# Shaping a minibinder against 3-hydroxyacyl-ACP dehydratase

The target, 3-hydroxyacyl-ACP dehydratase from Flavobacteriales: MLMPNLYQVLKKEVVDETTISVTVEVDKNHQVFEGHFPENPVMPGVCMLQVIKELSETHLETGLFLQKLSNVKFTSVMNPQVRPQLVLNLTFSKKNNEITVKNTSTFPNGTVVLKCNAIFVQTKRVHETA

The starting minibinder, 68 residues long: DEEYAEEIIKLFAFGELPDEEVTIDAKMATELIKLLRKLLKKPEISKPKKMPMRLFLEFVKEIEEANN

This is the structural model for those sequences.
């Protein structure tokens, strides 16, 4: 975990066999925001990436190693002082040894903040998964 | 390519919104590692501003390693 205590999971819903919806609350007082900007925190994109990775690892019960980020588009500035909650809709697919996580992150009112695909590989394993 | 890598750093380390979609593959990860290391050596950049750059460097190192 690269950024401890950045966020707290408030709710997790399993939408279907491949999709979850997770609501998180970002700590507006986290030290990562001190450089960006005093009194007007702006969430750097790396923080969203860390949230996506950690939520995916928890749900899939495996370590993940980032291979590629594609189609990354941020459409709203995320300021946790104004709106501290995000809803992440994560869709998982596996192709060969790659796990693709399609993310749509929104504010609770549905306004899109981020869309991206994170392509991971599982960390090395002995035959411990199904 | 260098200008694109600089925009990617602004997005992931500083939260600036680019106009276009971004992709980070192995070739771009190599460029980003070089630029991030240079920026992290600059004494004029404050420690709080370097924190997200260090975090981003770790992710782009994963991308480079995963494609070896």
């Amino acid at each position: 975990m690269l950024m401890p205590n950045l966020y707290q999971v408030l709710k997790k819903e399993v939408v279907d066999e491949t999709t979850i919806s997770v609501t998180v609350e970002v700590d507006k007082n986290h030290q990562v925001f001190e450089g960006h900007f005093p009194e007007n925190p702006v969430m750097p994109g790396v923080c969203m990436l860390q949230v996506i990775k950690e939520l995916s690892e928890t749900h899939l019960e495996t370590g993940l190693f980032l291979q590629k980020l594609s189609n990354v588009k941020f459409t709203s500035v995320m300021n946790p002082q104004v709106r501290p909650q995000l809803v992440l809709n994560l869709t998982f697919s596996k192709k060969n040894n790659e796990i693709t996580v399609k993310n749509t992150s929104t504010f609770p009112n549905g306004t899109v903040v981020l869309k991206c695909n994170a392509i991971f590989v599982q960390t090395k394993r002995v035959h411990e998964t199904a | 390519d260098e200008e694109y890598a600089e925009e990617i750093i602004k997005l992931f380390a500083f939260g600036e919104l680019p106009d276009e979609e971004v992709t980070i593959d192995a070739k771009m990860a190599t460029e980003l590692i070089k630029l991030l290391r240079k920026l992290l050596k600059k004494p004029e950049i404050s420690k709080p501003k370097k924190m997200p750059m260090r975090l981003f460097l770790e992710f782009v190192k994963e991308i480079e390693e995963a494609n070896n």

The site on the target combines a strand segment from Leu64 to Phe74, a helix carrying Gly45, Val46, Leu49 and Lys53, and a rim that includes Leu2, Val32 and Pro44. The binder meets it with helix 1, a loop, a short strand and helix 3. All effects on binding are estimated from modeled structures, and none has been tested experimentally.

Every mutation is in the binder. Each mutant is made from, and compared with, the current lead, which at first is the starting design.

## Helix 1 and the surface around target Gly45

Problem: How does binding shift, if at all, with F12L and T23S?

Solution: It shifts sharply downward in the prediction. Binder Phe12 rests against target Gly45, Leu69 and Val72, and binder Thr23 against target Ser70. Both side chains shrink, which may loosen the fit, but the mutant cannot be placed reliably.

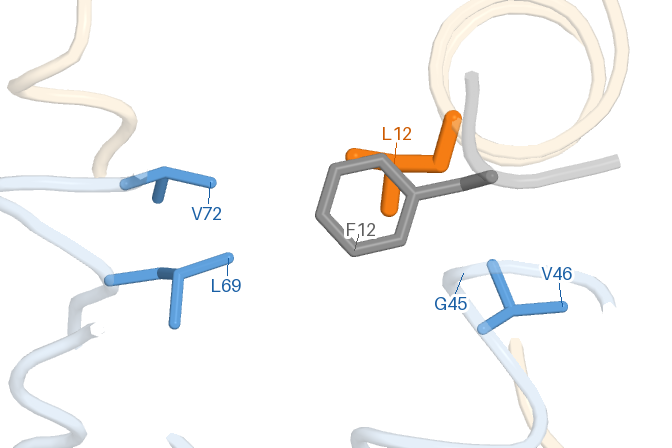
F12L by target Gly45, Leu69 and Val72, with the old side chain gray, the new one orange and target residues blue. Each close-up shows one of several predicted models, with close polar atoms joined by dashes; the text goes by what most predictions agree on, which may be fewer bonds.

Problem: What are F12Y and E58Q likely to do to binding?

Solution: Likely diminish it greatly. Binder Glu58 only grazes target Leu2, so suspicion falls on the hydroxyl that tyrosine brings to a nonpolar patch. Without a dependable model of the complex, that remains an inference.

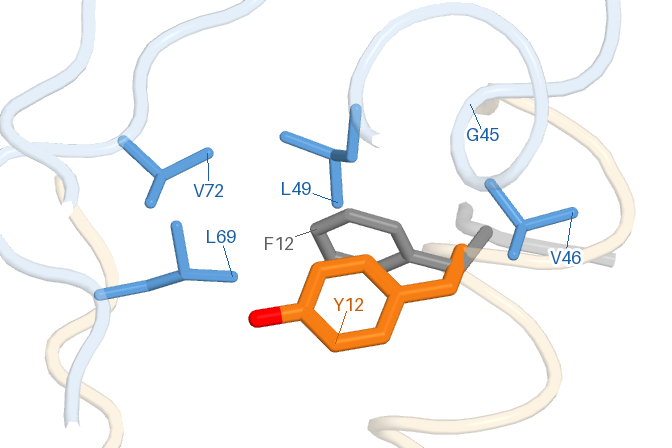
F12Y near target Val46, Leu49, Leu69 and Val72.

Problem: Is the mutant with L11Y and N67H a stronger binder than the current lead?

Solution: No, it is predicted to be equivalent. Binder Tyr11 only brushes target Gly45 and Phe74, which leucine engages, and binder His67 trades a hydrogen bond to target Gln67 for packing. Added contacts from binder Phe12 and Leu17 may compensate.

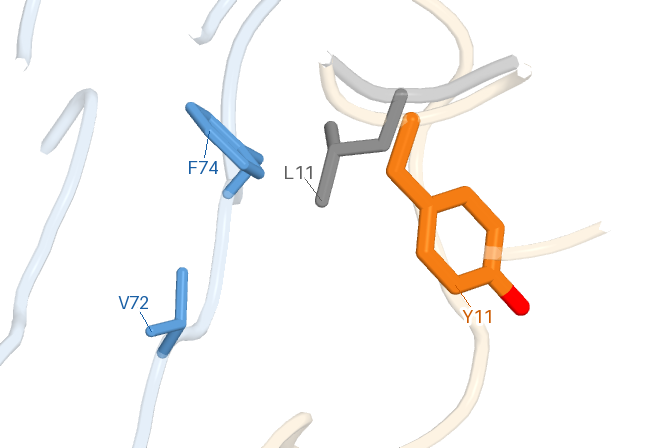
L11Y beside target Val72 and Phe74.

Problem: How would you describe the impact of F12A and K49T on binding?

Solution: Strongly negative, most likely. Alanine removes the ring that meets target Leu69 and Val72, while threonine replaces a lysine lying against target Gly35. No trustworthy arrangement emerges, and either change could contribute.

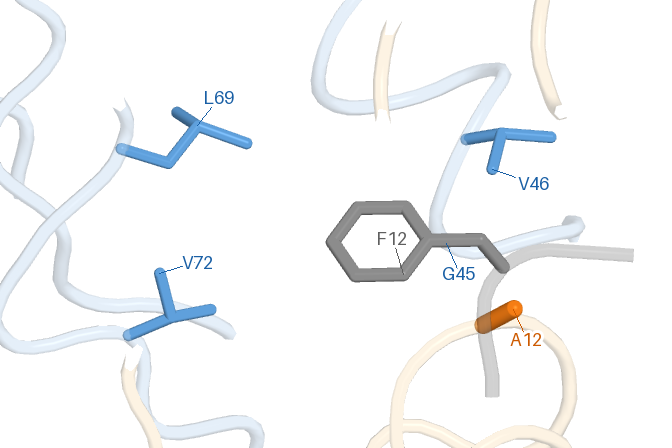
F12A with target Gly45, Val46, Leu69 and Val72.

## The loop, helix 3 and their neighbors

Problem: Would L17Q with F59N be a step backward?

Solution: Yes, predicted binding worsens greatly, and the binder's placement becomes uncertain. Binder Leu17 covers target Phe74, Ser76 and Val77, while binder Phe59 spans the target's helix and Leu66. Polar amides probably suit these largely hydrophobic surfaces poorly.

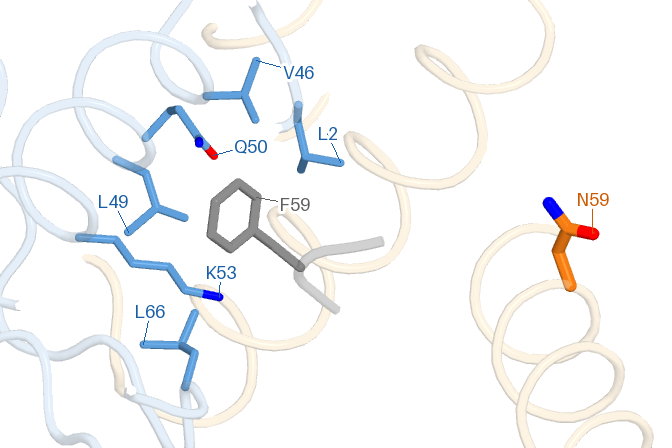
F59N, laid onto the current lead's pose, among target Val46, Leu49, Lys53 and Leu66.

Problem: Which way, if any, does binding shift with L17F and E21D?

Solution: Far downward, by prediction, with no reliable complex to inspect. A ring at binder position 17 may crowd target Phe74, and the shorter aspartate may miss the hydrogen bond from binder Glu21 to target Asn71.

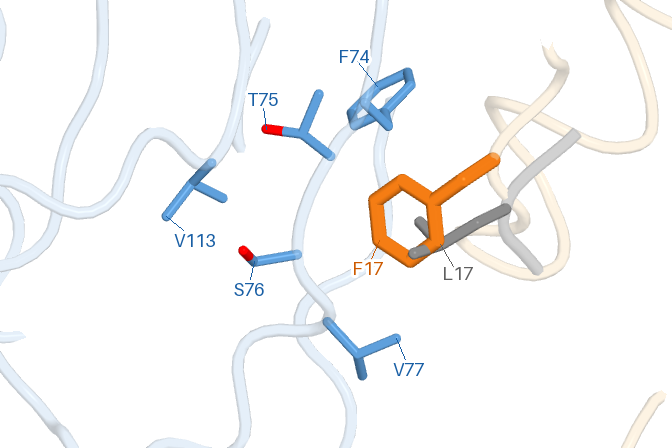
L17F beside target Phe74, Ser76 and Val77.

Problem: What are F56I and F59M likely to do to binding?

Solution: Likely weaken it severely. Both binder rings touch target Val46, and binder Phe59 also reaches target Leu49 and Leu66. The replacements are still hydrophobic, which suggests that size and shape matter, though the mutant's own contacts are unresolved.

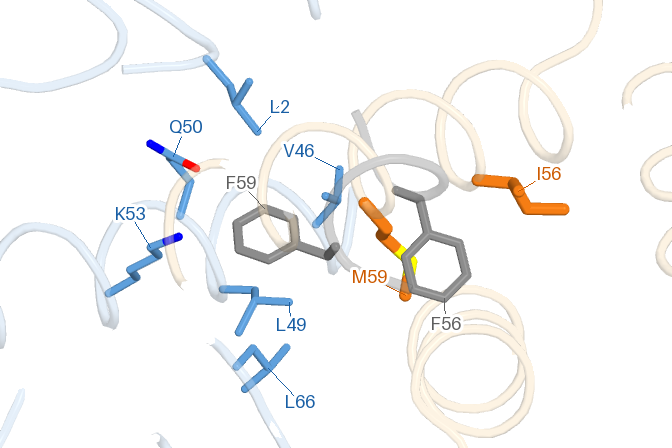
F59M and F56I, overlaid on the current lead's pose, near target Val46, Leu49 and Leu66.

Problem: Do F12E and T23S make a stronger binder than the current lead?

Solution: No, a far weaker one is predicted, without a settled position on the target. Burying a carboxylate beside target Leu69 and Val72 is probably costly, although trimming binder Thr23 may also matter. The starting design remains the current lead.

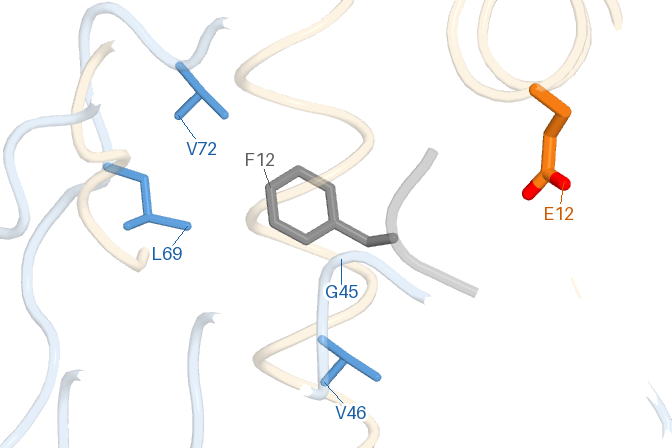
F12E, superimposed on the current lead's pose, by target Gly45, Leu69 and Val72.

## From the rim to the target's strand

Problem: How would you describe the impact of P52A and E58K?

Solution: Positive, most likely, and this mutant becomes the current lead. Binder Ala52 keeps proline's contact with target Pro44 but gives up target Val32 and His36. Binder Lys58 now leans on target Leu2, despite the like charge of target Lys53 nearby.

Elsewhere, binder Phe12 gains target Val46 and Phe74, and binder Pro48 gains target Val32, while binder Leu11, Phe14 and Lys49 shed contacts. The binder may be settling into a better fit, but neither mutation can be credited alone.

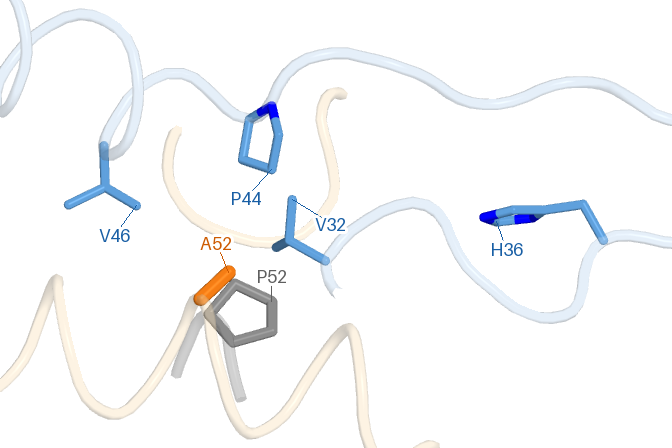
P52A among target Val32, His36, Pro44 and Val46.

Problem: Would I24F with F59V set this binder back?

Solution: Yes, modeled binding worsens greatly. Binder Phe24 preserves the backbone bond and packing with target Leu69, but binder Val59 scarcely reaches target Val46, Leu49 and Leu66. The gap left by the lost ring is the likelier cause.

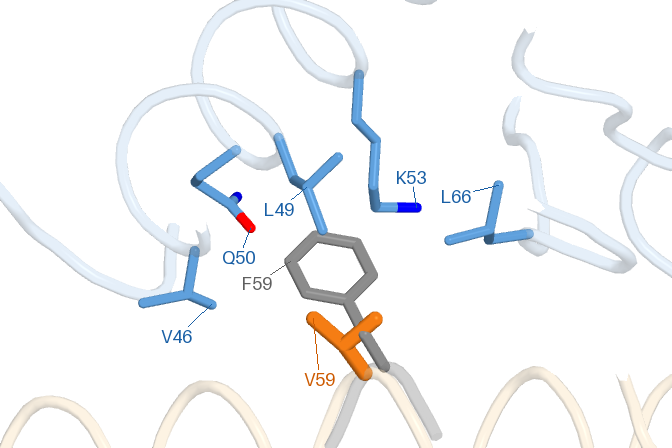
F59V facing target Val46, Leu49, Gln50, Lys53 and Leu66.

Problem: How does binding shift, if at all, with L17I and E62K?

Solution: It shows no real shift in the prediction. Binder Ile17 keeps leucine's partners. Binder Lys62 still touches target Phe65 but loses the salt bridge to target Lys53 and the hydrogen bond to target Leu66, so those bonds appear dispensable here.

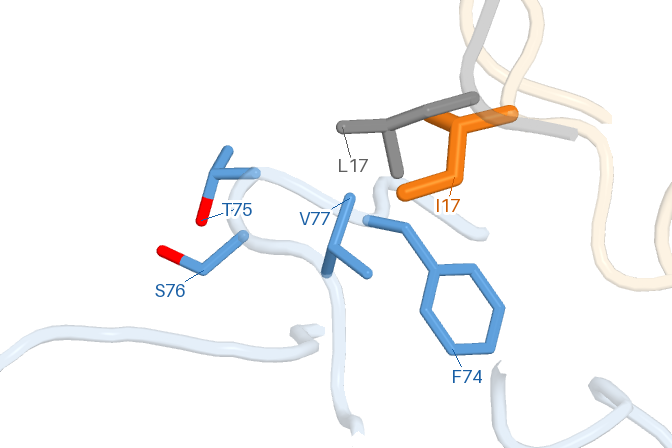
L17I against target Phe74, Ser76 and Val77.

Problem: What are E21V and K58M likely to do to binding?

Solution: Likely nothing much. Binder Val21 loses the hydrogen bond to target Asn71 but lies against it and target Lys73. Binder Met58 meets target Met1 and Leu2 and removes a possible charge repulsion. The gains and losses may cancel.

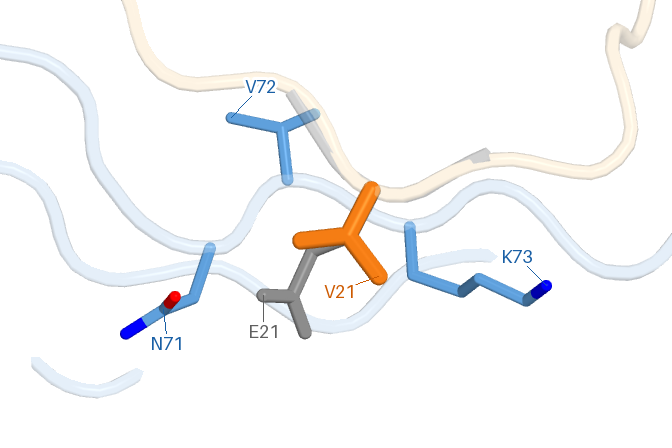
E21V alongside target Asn71, Val72 and Lys73.

## Around target Val46 and Phe74

Problem: Is the mutant with F12L and E21D stronger than the current lead?

Solution: No, it is predicted to be weaker. Binder Leu12 holds the backbone bonds to target Gly45 and Val46 but loses packing with target Val46, Leu69 and Val72. Binder Asp21 drops the hydrogen bond to target Asn71. Either loss could be responsible.

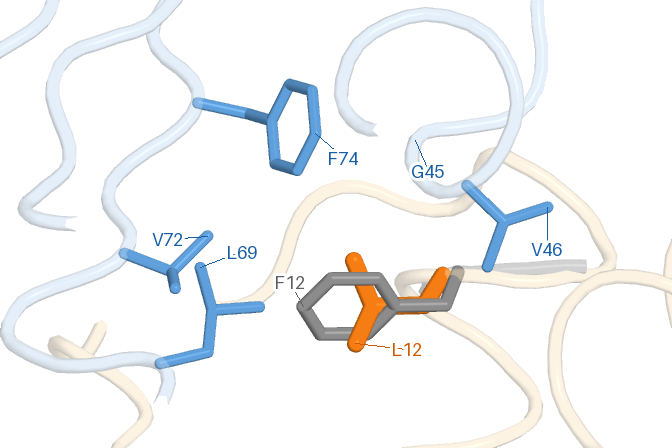
F12L amid target Val46, Leu69, Val72 and Phe74.

Problem: How would you describe the impact of F12Y and A66R?

Solution: Strongly negative, most likely. Binder Tyr12 keeps its backbone bonds but no longer packs against target Gly45, Val72 or Phe74, while binder Arg66 adds target Val121. Both Tyr12 mutants fare badly, hinting that the hydroxyl fits poorly, though neither isolates it.

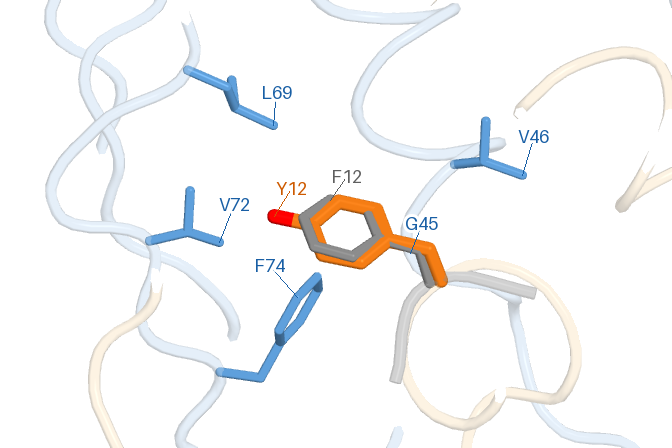
F12Y with target Gly45, Val46, Val72 and Phe74.

Problem: Would F12T with E65V be a step backward?

Solution: No, the prediction is more like standing still. Binder Thr12 retains the backbone bonds, though its packing narrows to target Val46, and binder Val65 stays on target Phe65. Binder Pro18 now reaches target Phe74, perhaps compensating. A ring at binder position 12 is apparently not essential in this setting.

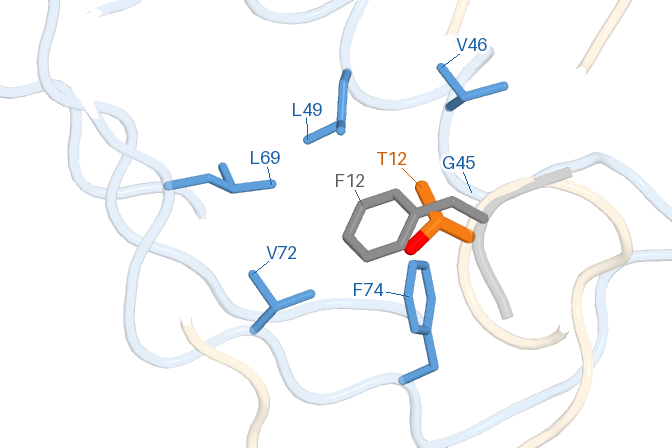
F12T near target Gly45, Val46, Leu69 and Phe74.

Problem: Which way, if any, does binding shift with L11E and D19G?

Solution: Upward, by prediction, and this mutant becomes the current lead. Binder Glu11 still touches target Phe74, and binder Gly19 keeps the backbone hydrogen bond to target Lys73, so the direct contacts do not explain the gain. Glycine's flexibility may let the binder adjust: its Phe12 exchanges target Leu69 for Leu49, and its Leu55 gains target Cys47. The share of each mutation is unknown.

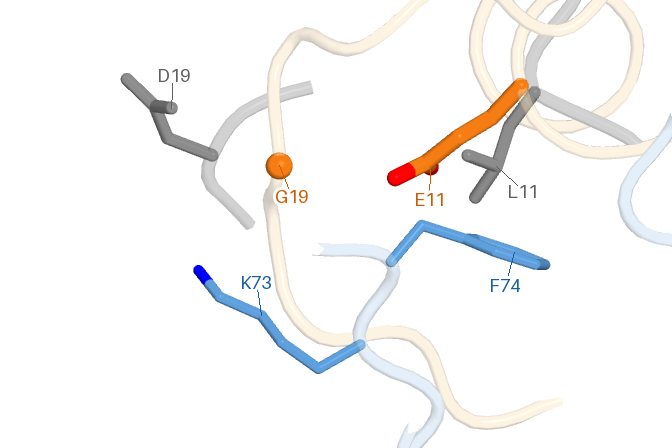
L11E and D19G beside target Lys73 and Phe74.

## The ends of helix 3

Problem: What are A52Y and E62D likely to do to binding?

Solution: Likely diminish it. Binder Tyr52 adds packing with target Val32 and His36 and a hydrogen bond to the former's backbone, but binder Pro48 loses target Val32 and Glu34. Binder Asp62 forfeits the bonds to target Lys53 and Leu66. Since the E62K mutant tolerates that loss, tyrosine's bulk is a plausible cause.

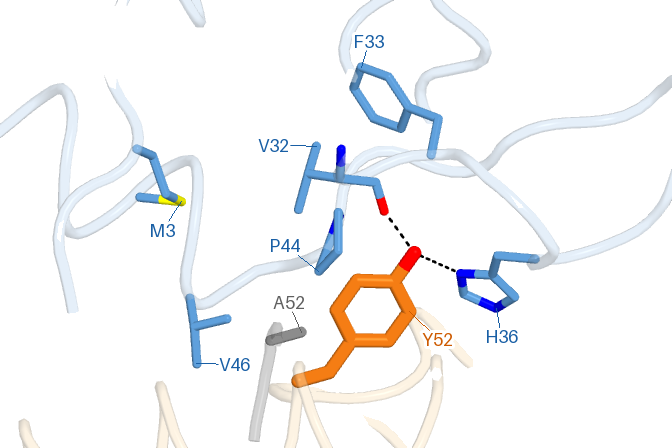
A52Y among target Val32, His36 and Pro44.

Problem: Do Y4L and A66V make a stronger binder than the current lead?

Solution: No, an equivalent one is expected. Binder position 4 makes no lasting contact with either side chain. Binder Val66 keeps target Phe65 and Gln67 and adds target Val121, without evident net benefit.

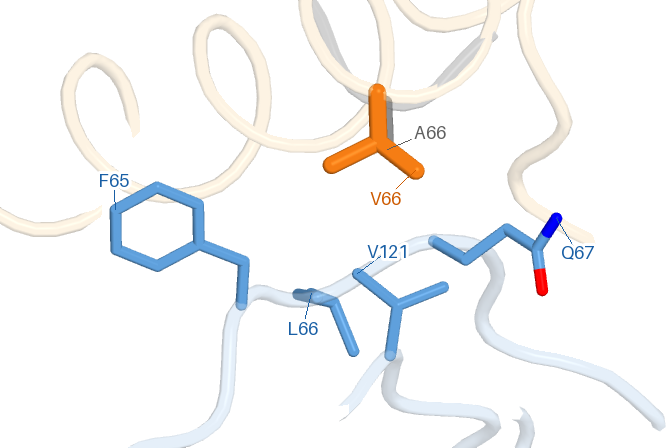
A66V next to target Phe65, Gln67 and Val121.

Problem: How would you describe the impact of E20K and P48A?

Solution: Negligible, most likely. Binder position 20 only skims target Val72 and Lys73 with either charge, and binder Ala48 meets target Val32 and Glu34 just as proline does.

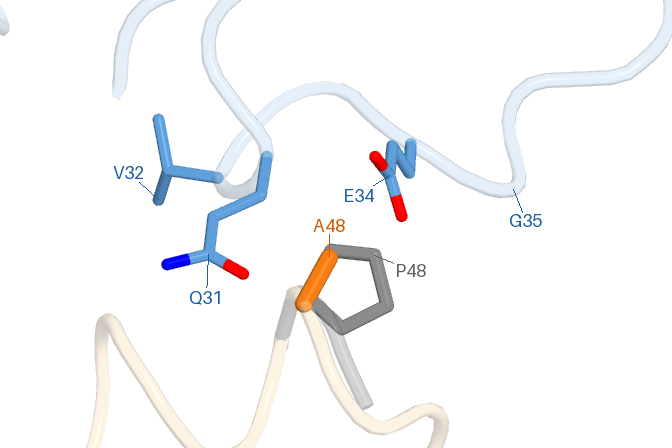
P48A by target Gln31, Val32, Glu34 and Gly35.

## The whole interface

The best design carries L11E, D19G, P52A and E58K. It is predicted to bind far better than the starting design, and its interface is modeled with confidence.

Its sequence: DEEYAEEIIKEFAFGELPGEEVTIDAKMATELIKLLRKLLKKPEISKPKKMAMRLFLKFVKEIEEANN

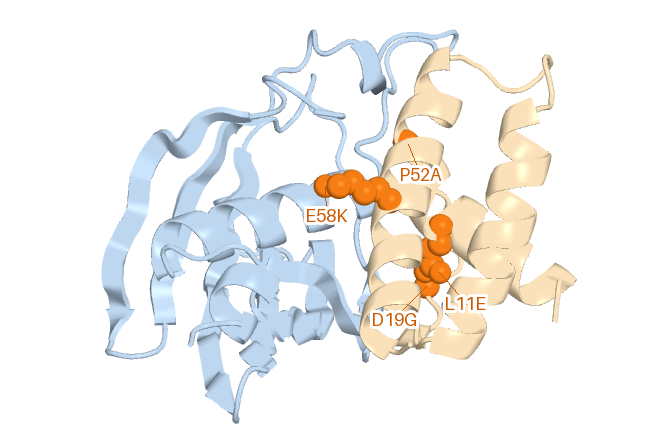
The final complex, with the target pale blue, the binder pale orange and side chains that differ from the start as orange spheres.

The predictions favor a binder that combines backbone pairing with well-fitted hydrophobic side chains. Binder Val22 and Ile24 pair with the target backbone at Leu69, Asn71 and Val72, binder Phe12 bonds to target Gly45 and Val46, and binder Ile63 bonds to target Leu66.

Among side chains, they favor phenylalanine at binder position 59, between the target's helix and Leu66, with binder Leu55 and Phe56 alongside. Binder position 17 suits leucine or isoleucine against target Phe74 and Val77. Binder position 12 suits phenylalanine, with threonine the only replacement seen in a mutant that holds level. Small binder Ala52 is favored together with Lys58, as is flexible Gly19 together with Glu11. Binder positions 4, 20, 48, 65 and 67 appear more forgiving.

The predictions disfavor mutants with asparagine, methionine or valine at binder position 59, glutamine or phenylalanine at 17, tyrosine at 52, aspartate at 21, or leucine, tyrosine, alanine or glutamate at 12. Because the mutations come in pairs, each of these single-position preferences is an inference.